The starting design was a 65-residue helical minibinder, modelled with its helices and loops lying against a thioredoxin from Bacillaceae.

Target: MSLNSWFDKGMTFGEYVDSMSVNKEQLQYIYNEVSIPEDTAQKLSSLKEKNWKVVALTADWCGDALLNVPVIQKMAEIANIDTRFLIRDENLELMDQYLTNGKSRSIPIFIFMDTEGKEVKVWGPRSEQVEGLVSEMKKDFPAKDDPNFQEKQTAVLKTIRETFVENKALWSSVIESVEQKFLS

Starting binder: MDEILKELLKEFEKMKKKYPSFFKIYVKSGDLTREQAKEIFDDMMDNLNFEEEPFLSLLAKYLSQ

Structure prediction before any mutation:
């Protein structure tokens, strides 16, 4: 199946948000609150003539998707990039072509293409700054045999999620990472 | 069947209802084998936004045996 066919199968952003049963309000919060700096917006506007499209592999249960989807959607709107969203677990044929480190079905993955469906850029699942934060916080993950596994795991995950929703410096790191991908 | 596996299977049914998209690929596999439990655990540990779920800790206990 070509990238154009995968794009055509995807939901619009509005359809994706309407389909969410988890993280919907938090995703909408980030979308409404993120502000793209004017200098970045000018650079994104220069991409309008390229007529790029993007298909994203995502799911509502994913914390990285909660952070990255609304930020990148707002950037895509400025760049006049049409966006479509595919649920990872319903589209493994595509997902398995975009494995993280050749191994993990990590999401979100944004696959940018030209009008002919040729891949031009791939972004995801995280900015370097977010990856560094997550790696540091994962040091607090309990071992499988820890008698306090549930409490420790819950505390770590809750902290990560709260940070993704509340720490605007992480939103800025996503903006900067995506901008750099587009200019490289 | 040990008590951990019994509770794990009970929570697995709850998780399939709460996160139907995530568990869609695992439901089709039939019974919850130890190999599938490892795959589910690794997939869940790669994701950062499962709220407090007894299922994840039960997977950890089961796999540590």
């Amino acid at each position: 199946m070509s990238l154009n066919s995968w794009f055509d199968k995807g939901m619009t952003f509005g359809e994706y948000v309407d389909s969410m049963s988890v993280n919907k309000e938090q995703l909408q919060y980030i979308y409404n609150e993120v502000s793209i700096p004017e200098d970045t917006a000018q650079k994104l506007s220069s991409l309008k003539e390229k007529n790029w499209k993007v298909v994203a592999l995502t799911a509502d249960w994913c914390g990285d998707a909660l952070l990255n989807v609304p930020v990148i959607q707002k950037m895509a709107e400025i760049a006049n990039i049409d966006t479509r969203f595919l649920i990872r677990d319903e589209n493994l044929e595509l997902m398995d072509q975009y494995l993280t480190n050749g191994k993990s079905r990590s999401i979100p993955i944004f696959i940018f293409m030209d009008t002919e469906g040729k891949e031009v850029k791939v972004w995801g699942p995280r900015s370097e700054q977010v990856e560094g934060l997550v790696s540091e916080m994962k040091k607090d993950f309990p071992a499988k045999d820890d008698p306090n596994f549930q409490e420790k795991q819950t505390a770590v995950l809750k902290t990560i999620r709260e940070t993704f929703v509340e720490n605007k410096a992480l939103w800025s790191s996503v903006i900067e990472s995506v901008e750099q991908k587009f200019l490289s | 069947m040990d008590e951990i596996l019994k509770e794990l299977l009970k929570e697995f049914e709850k998780m399939k209802k709460k996160y139907p998209s995530f568990f869609k690929i695992y439901v089709k596999s039939g019974d919850l084998t130890r190999e599938q439990a490892k795959e589910i655990f690794d997939d869940m540990m790669d994701n950062l936004n499962f709220e407090e779920e007894p299922f994840l800790s039960l997977l950890a206990k089961y796999l540590s045996q």

The binder's Phe22, Asn47 and Phe50 gathered around target Trp61, and its Leu48 rested against target Val134 and Ile160. Binder Asp43 and Glu51 formed salt bridges with target Arg88 and Arg161, respectively, while the fourth helix ran past target Lys144, Phe149 and Gln150. All structures and outcomes here were computed, not measured, and real binding may differ. Each variant was compared with the template, the best design up to that point.

Leucine in place of Ile25, glutamine in place of Phe50 and asparagine in place of Ala60 together decreased predicted affinity. Leu25 lost the contact with target Asp89, and Gln50 left target Trp61 for Leu157 and Arg161. Asn60 gained a hydrogen bond to the backbone of target Lys144. Lost nonpolar contact may have outweighed that bond, but no single substitution could be blamed.

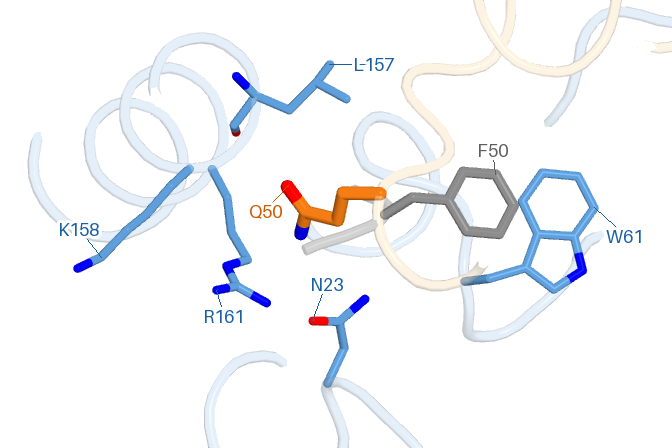
Glutamine in place of Phe50 near target Trp61, Leu157 and Arg161, with the old side chain gray, the new one orange and target residues blue. Throughout, dashed lines are the polar contacts of just the one model drawn; a bond that most other predictions lack is treated as absent in the text.

Arginine in place of Ser57 was predicted to weaken binding. Both side chains hydrogen-bonded to target Gln150, but only serine also touched Phe149. The long, charged arginine perhaps fitted this spot on the fourth helix less snugly.

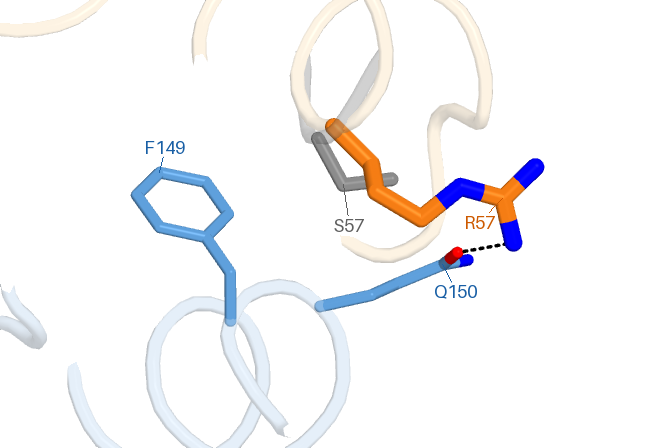
Arginine in place of Ser57, with target Phe149 and Gln150.

With glycine in place of Leu48, phenylalanine in place of Asn49 and glutamate in place of Pro54, the binder was far less likely to bind, by the model. No reliable placement emerged, so new contacts could not be read. Glycine removed the side chain that had met target Val134 and Ile160, one possible cause among the three changes.

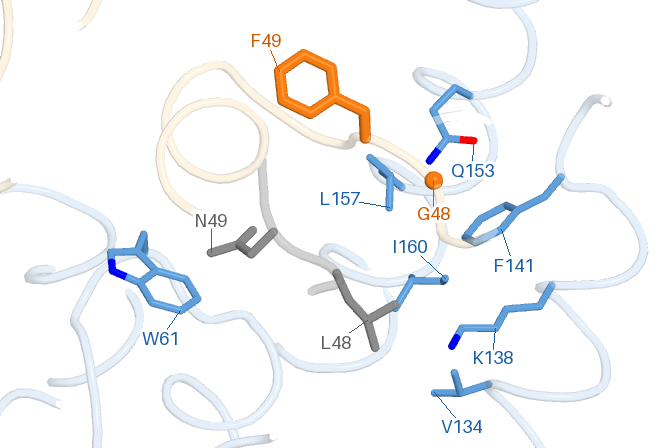
Glycine in place of Leu48 and phenylalanine in place of Asn49, overlaid on the earlier pose near target Trp61, Val134 and Ile160.

Phenylalanine in place of Asp43 had a negative predicted effect. Aspartate, on the third helix, had paired with target Arg88 despite the nearby like charge of Asp89. The ring touched target Trp61 and Arg88 but could not form a salt bridge, and binder Asn47 and Phe50 lost contact with Trp61. The charge pair seemed worth more than added bulk.

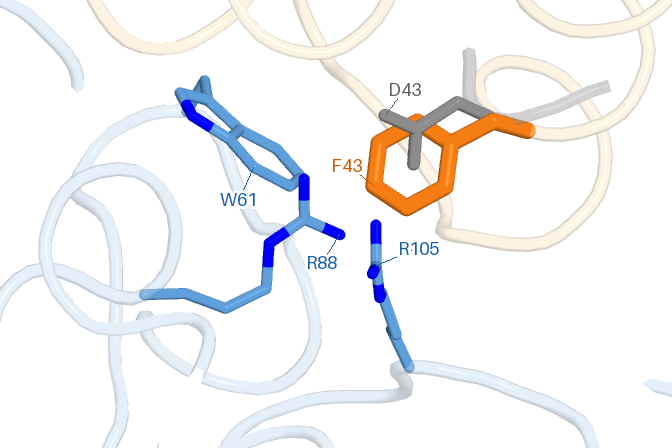
Phenylalanine in place of Asp43, with target Trp61 and Arg88.

Tryptophan in place of Leu63 left predicted affinity about the same, and leucine stayed. Either residue lay against target Lys144 near the binder's end, where the larger ring found no further partner.

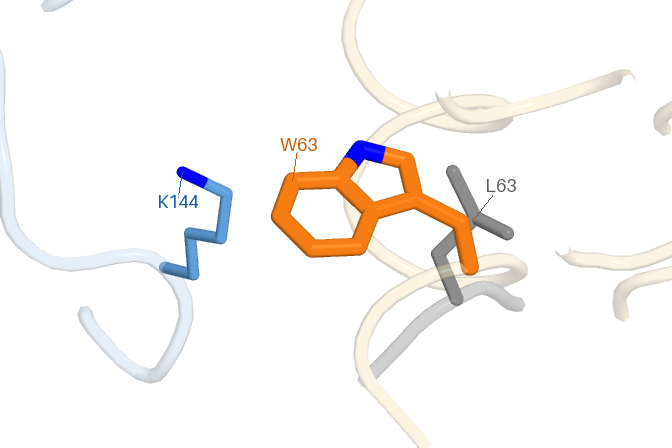
Tryptophan in place of Leu63, beside target Lys144.

Tyrosine in place of Phe22 was predicted to strengthen binding and entered the template. This second-helix ring stayed against target Trp61 and now also reached Asp89, while binder Ser21 gained a hydrogen bond to target Glu90. A hydroxyl-bearing ring plausibly suited this border between aromatic and acidic surface.

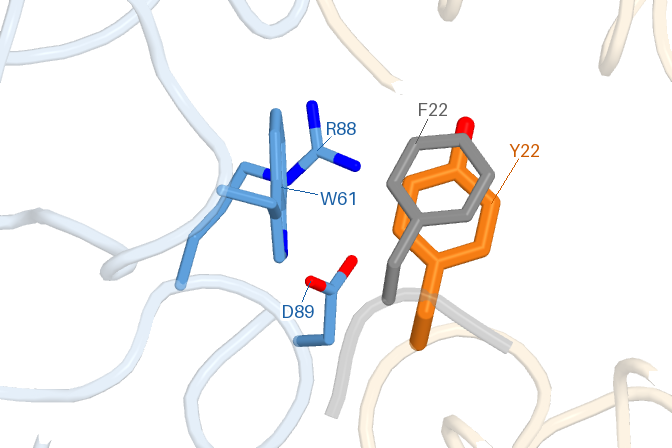
Tyrosine in place of Phe22, with target Trp61, Arg88 and Asp89.

Methionine in place of Leu48 made no appreciable difference to the prediction and was not kept. Leucine had reached from its loop to target Val134, Ile160 and now Phe164. Methionine traded Phe164 for Lys138 and Leu157, suggesting that this largely nonpolar patch accepted either shape.

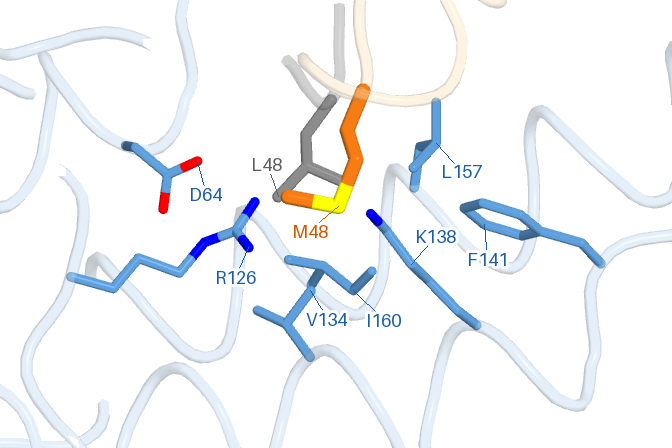
Methionine in place of Leu48, with target Val134, Lys138, Leu157 and Ile160.

Serine in place of Glu51 was likewise neutral by the model, so the template stood. The salt bridge to target Arg161 disappeared, and serine only grazed target Val22 and Trp61, but binder Phe50 gained a backbone hydrogen bond with Trp61. The bridge was apparently dispensable.

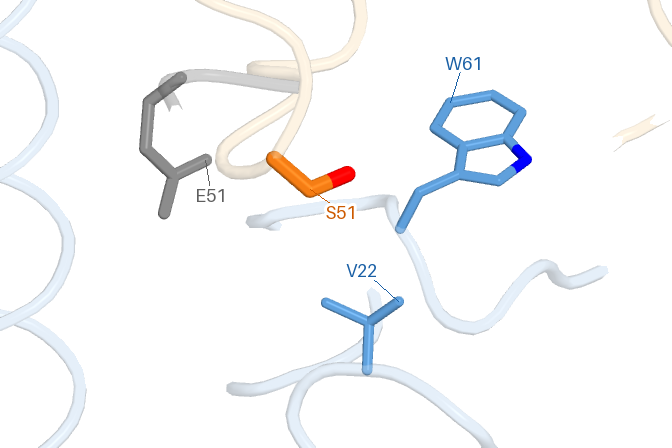
Serine in place of Glu51 near target Val22 and Trp61, with the old binder overlaid on the new pose.

Isoleucine in place of Glu51 increased predicted affinity and was carried forward. It too gave up the salt bridge, and the same backbone bond appeared at binder Phe50. Unlike serine, however, isoleucine sat firmly against target Trp61, so nonpolar contact from this loop position probably supplied the gain.

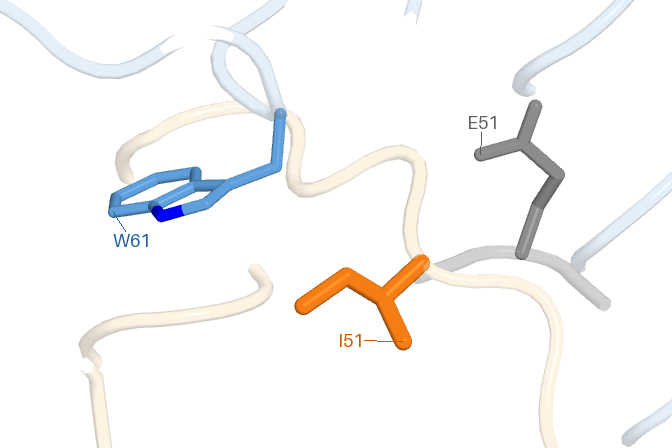
Isoleucine in place of Glu51 beside target Trp61, with the old binder overlaid on the new pose.

Alanine in place of Leu48 was expected to give a much weaker binder. In this template, leucine touched target Val134, Leu157, Ile160 and Phe164, and its backbone hydrogen-bonded to Gly63. Alanine scarcely reached that patch and lost the bond, while binder Asn47 lost its hydrogen bonds to the backbone of target Gly63, Arg105 and Ile107. Leucine seemed to anchor this version of the loop.

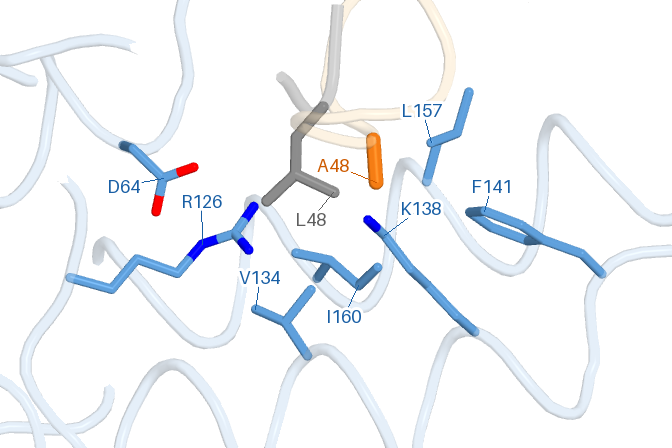
Alanine in place of Leu48, with target Val134, Lys138, Leu157 and Ile160.

Alanine in place of Leu48, phenylalanine in place of Asn49 and leucine in place of Pro54 together had a positive predicted effect, and all three joined the template. This time Ala48 kept the backbone bond with target Gly63 and nestled against it. Phe49 lay on target Trp61, as asparagine had in the preceding template, and Leu54, like proline, only brushed target Gln150. Binder Phe50 gained contact with target Ile160, and binder Asp46 a hydrogen bond to target Ser106. Since alanine alone had been harmful, one or both of its companions evidently changed what the loop needed.

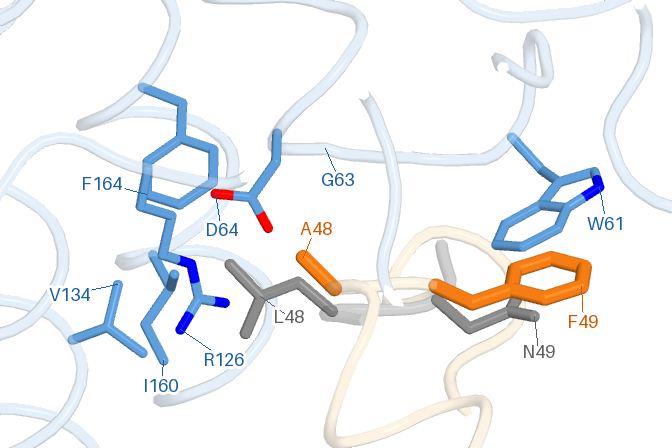
Alanine in place of Leu48 and phenylalanine in place of Asn49, with target Trp61, Gly63 and Ile160.

Asparagine in place of Asp43, tyrosine in place of Phe49 and alanine in place of Leu56 sharply decreased predicted affinity. The model could not position this variant with confidence. The replaced residues had engaged target Arg88, Trp61 and Leu157, respectively, and this variant could not separate their contributions.

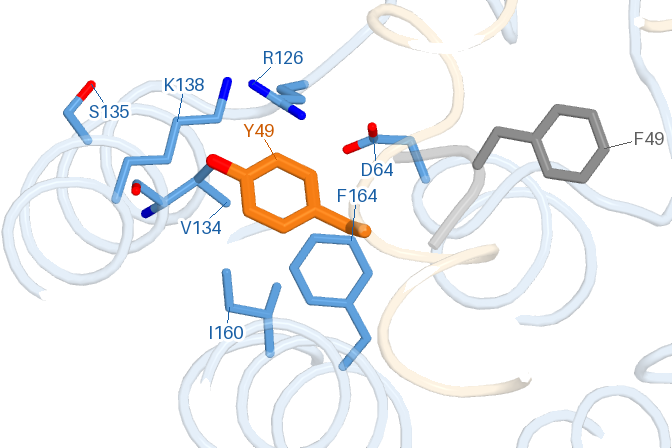
Tyrosine in place of Phe49, overlaid on the earlier pose near target Val134, Ile160 and Phe164.

Glutamate in place of Asp43 was predicted to weaken binding greatly. It retained the salt bridge with target Arg88 and touched Trp61, but the binder shifted. Hydrogen bonds from binder Ser21, Asp46 and Asn47 to target Glu90, Ser106 and Arg105, respectively, were lost. Charge alone was thus insufficient, and aspartate's shorter reach probably mattered too.

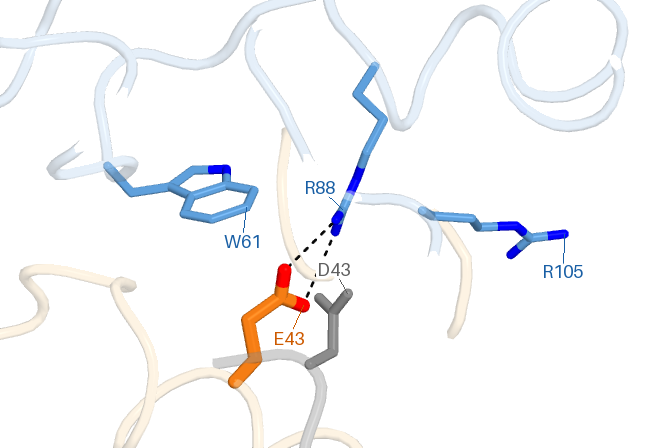
Glutamate in place of Asp43, with target Trp61, Arg88 and Arg105.

Proline in place of Phe50, with arginine in place of both Glu53 and Ser57, made binding far less likely, by the model. No dependable pose was found. Phe50 had covered target Leu157, Ile160 and Arg161, and Glu53 had formed a salt bridge with that arginine. Losing the ring and reversing the charge could both have hurt, and Arg57 had already been unfavorable alone in the starting design.

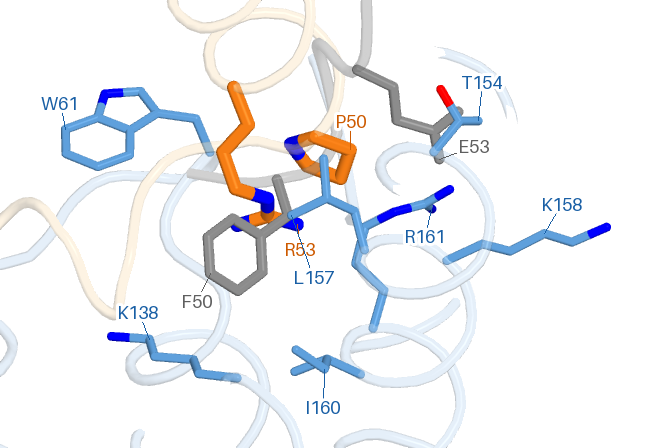
Proline in place of Phe50 and arginine in place of Glu53, overlaid on the earlier pose near target Leu157, Ile160 and Arg161.

Tyrosine in place of Phe49, now alone, had a strongly negative predicted effect. The ring left target Trp61 for Gly63, Ile160 and Phe164 as the pose shifted, and binder Ala48 lost its backbone bond with Gly63. The added hydroxyl was presumably hard to accommodate in the original arrangement, which might also explain the earlier three-substitution variant containing Tyr49.

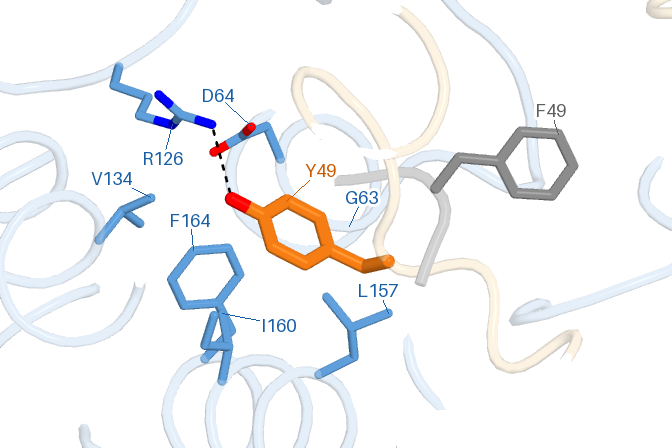
Tyrosine in place of Phe49, with target Gly63, Ile160 and Phe164.

Glycine in place of Phe50 was expected to yield a weaker binder. Contact with target Leu157 and Ile160 vanished, Arg161 was only skimmed, and binder Glu53 lost its salt bridge. The ring appeared to cover nonpolar surface and help hold its neighbors in position.

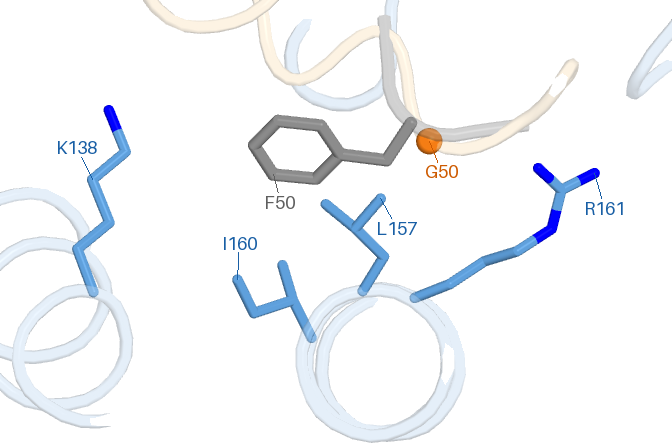
Glycine in place of Phe50, with target Leu157, Ile160 and Arg161.

The best design overall therefore carried Tyr22, Ala48, Phe49, Ile51 and Leu54. It had a confidently modelled interface and was predicted to be a much stronger binder than the start.

Final binder: MDEILKELLKEFEKMKKKYPSYFKIYVKSGDLTREQAKEIFDDMMDNAFFIEELFLSLLAKYLSQ

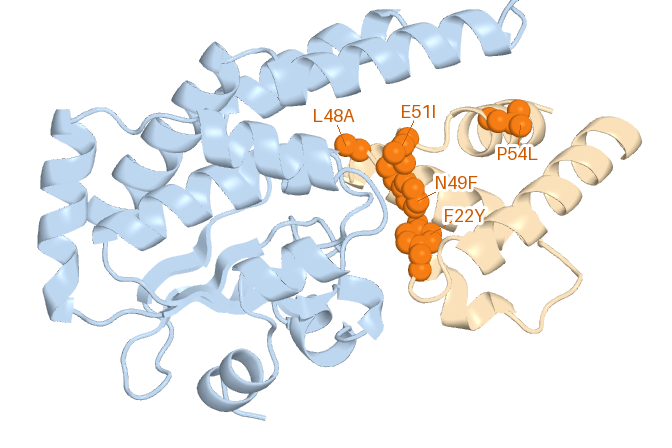
The final complex, with the target pale blue, the binder pale orange and the side chains that differ from the start as orange spheres.

For this target, the predictions favored surrounding Trp61 with aromatic rings, tyrosine at binder position 22 and phenylalanine at 49. They also favored nonpolar isoleucine at 51, which finally lay against target Val22, and phenylalanine at 50 over target Leu157, Ile160 and Arg161. Position 48 depended on context, needing a sizeable nonpolar side chain in the earlier loop but accepting alanine alongside Phe49 and Leu54.

Among polar contacts, the favored design paired binder Asp43 with target Arg88 and binder Glu53 with target Arg161, while binder Asp46, Asn47 and Ala48 hydrogen-bonded to target Ser106, Arg105, Ile107 and Gly63. The predictions argued against glutamate or phenylalanine at binder position 43, tyrosine at 49, glycine at 50, arginine at 57, and shrinking Leu48 on its own.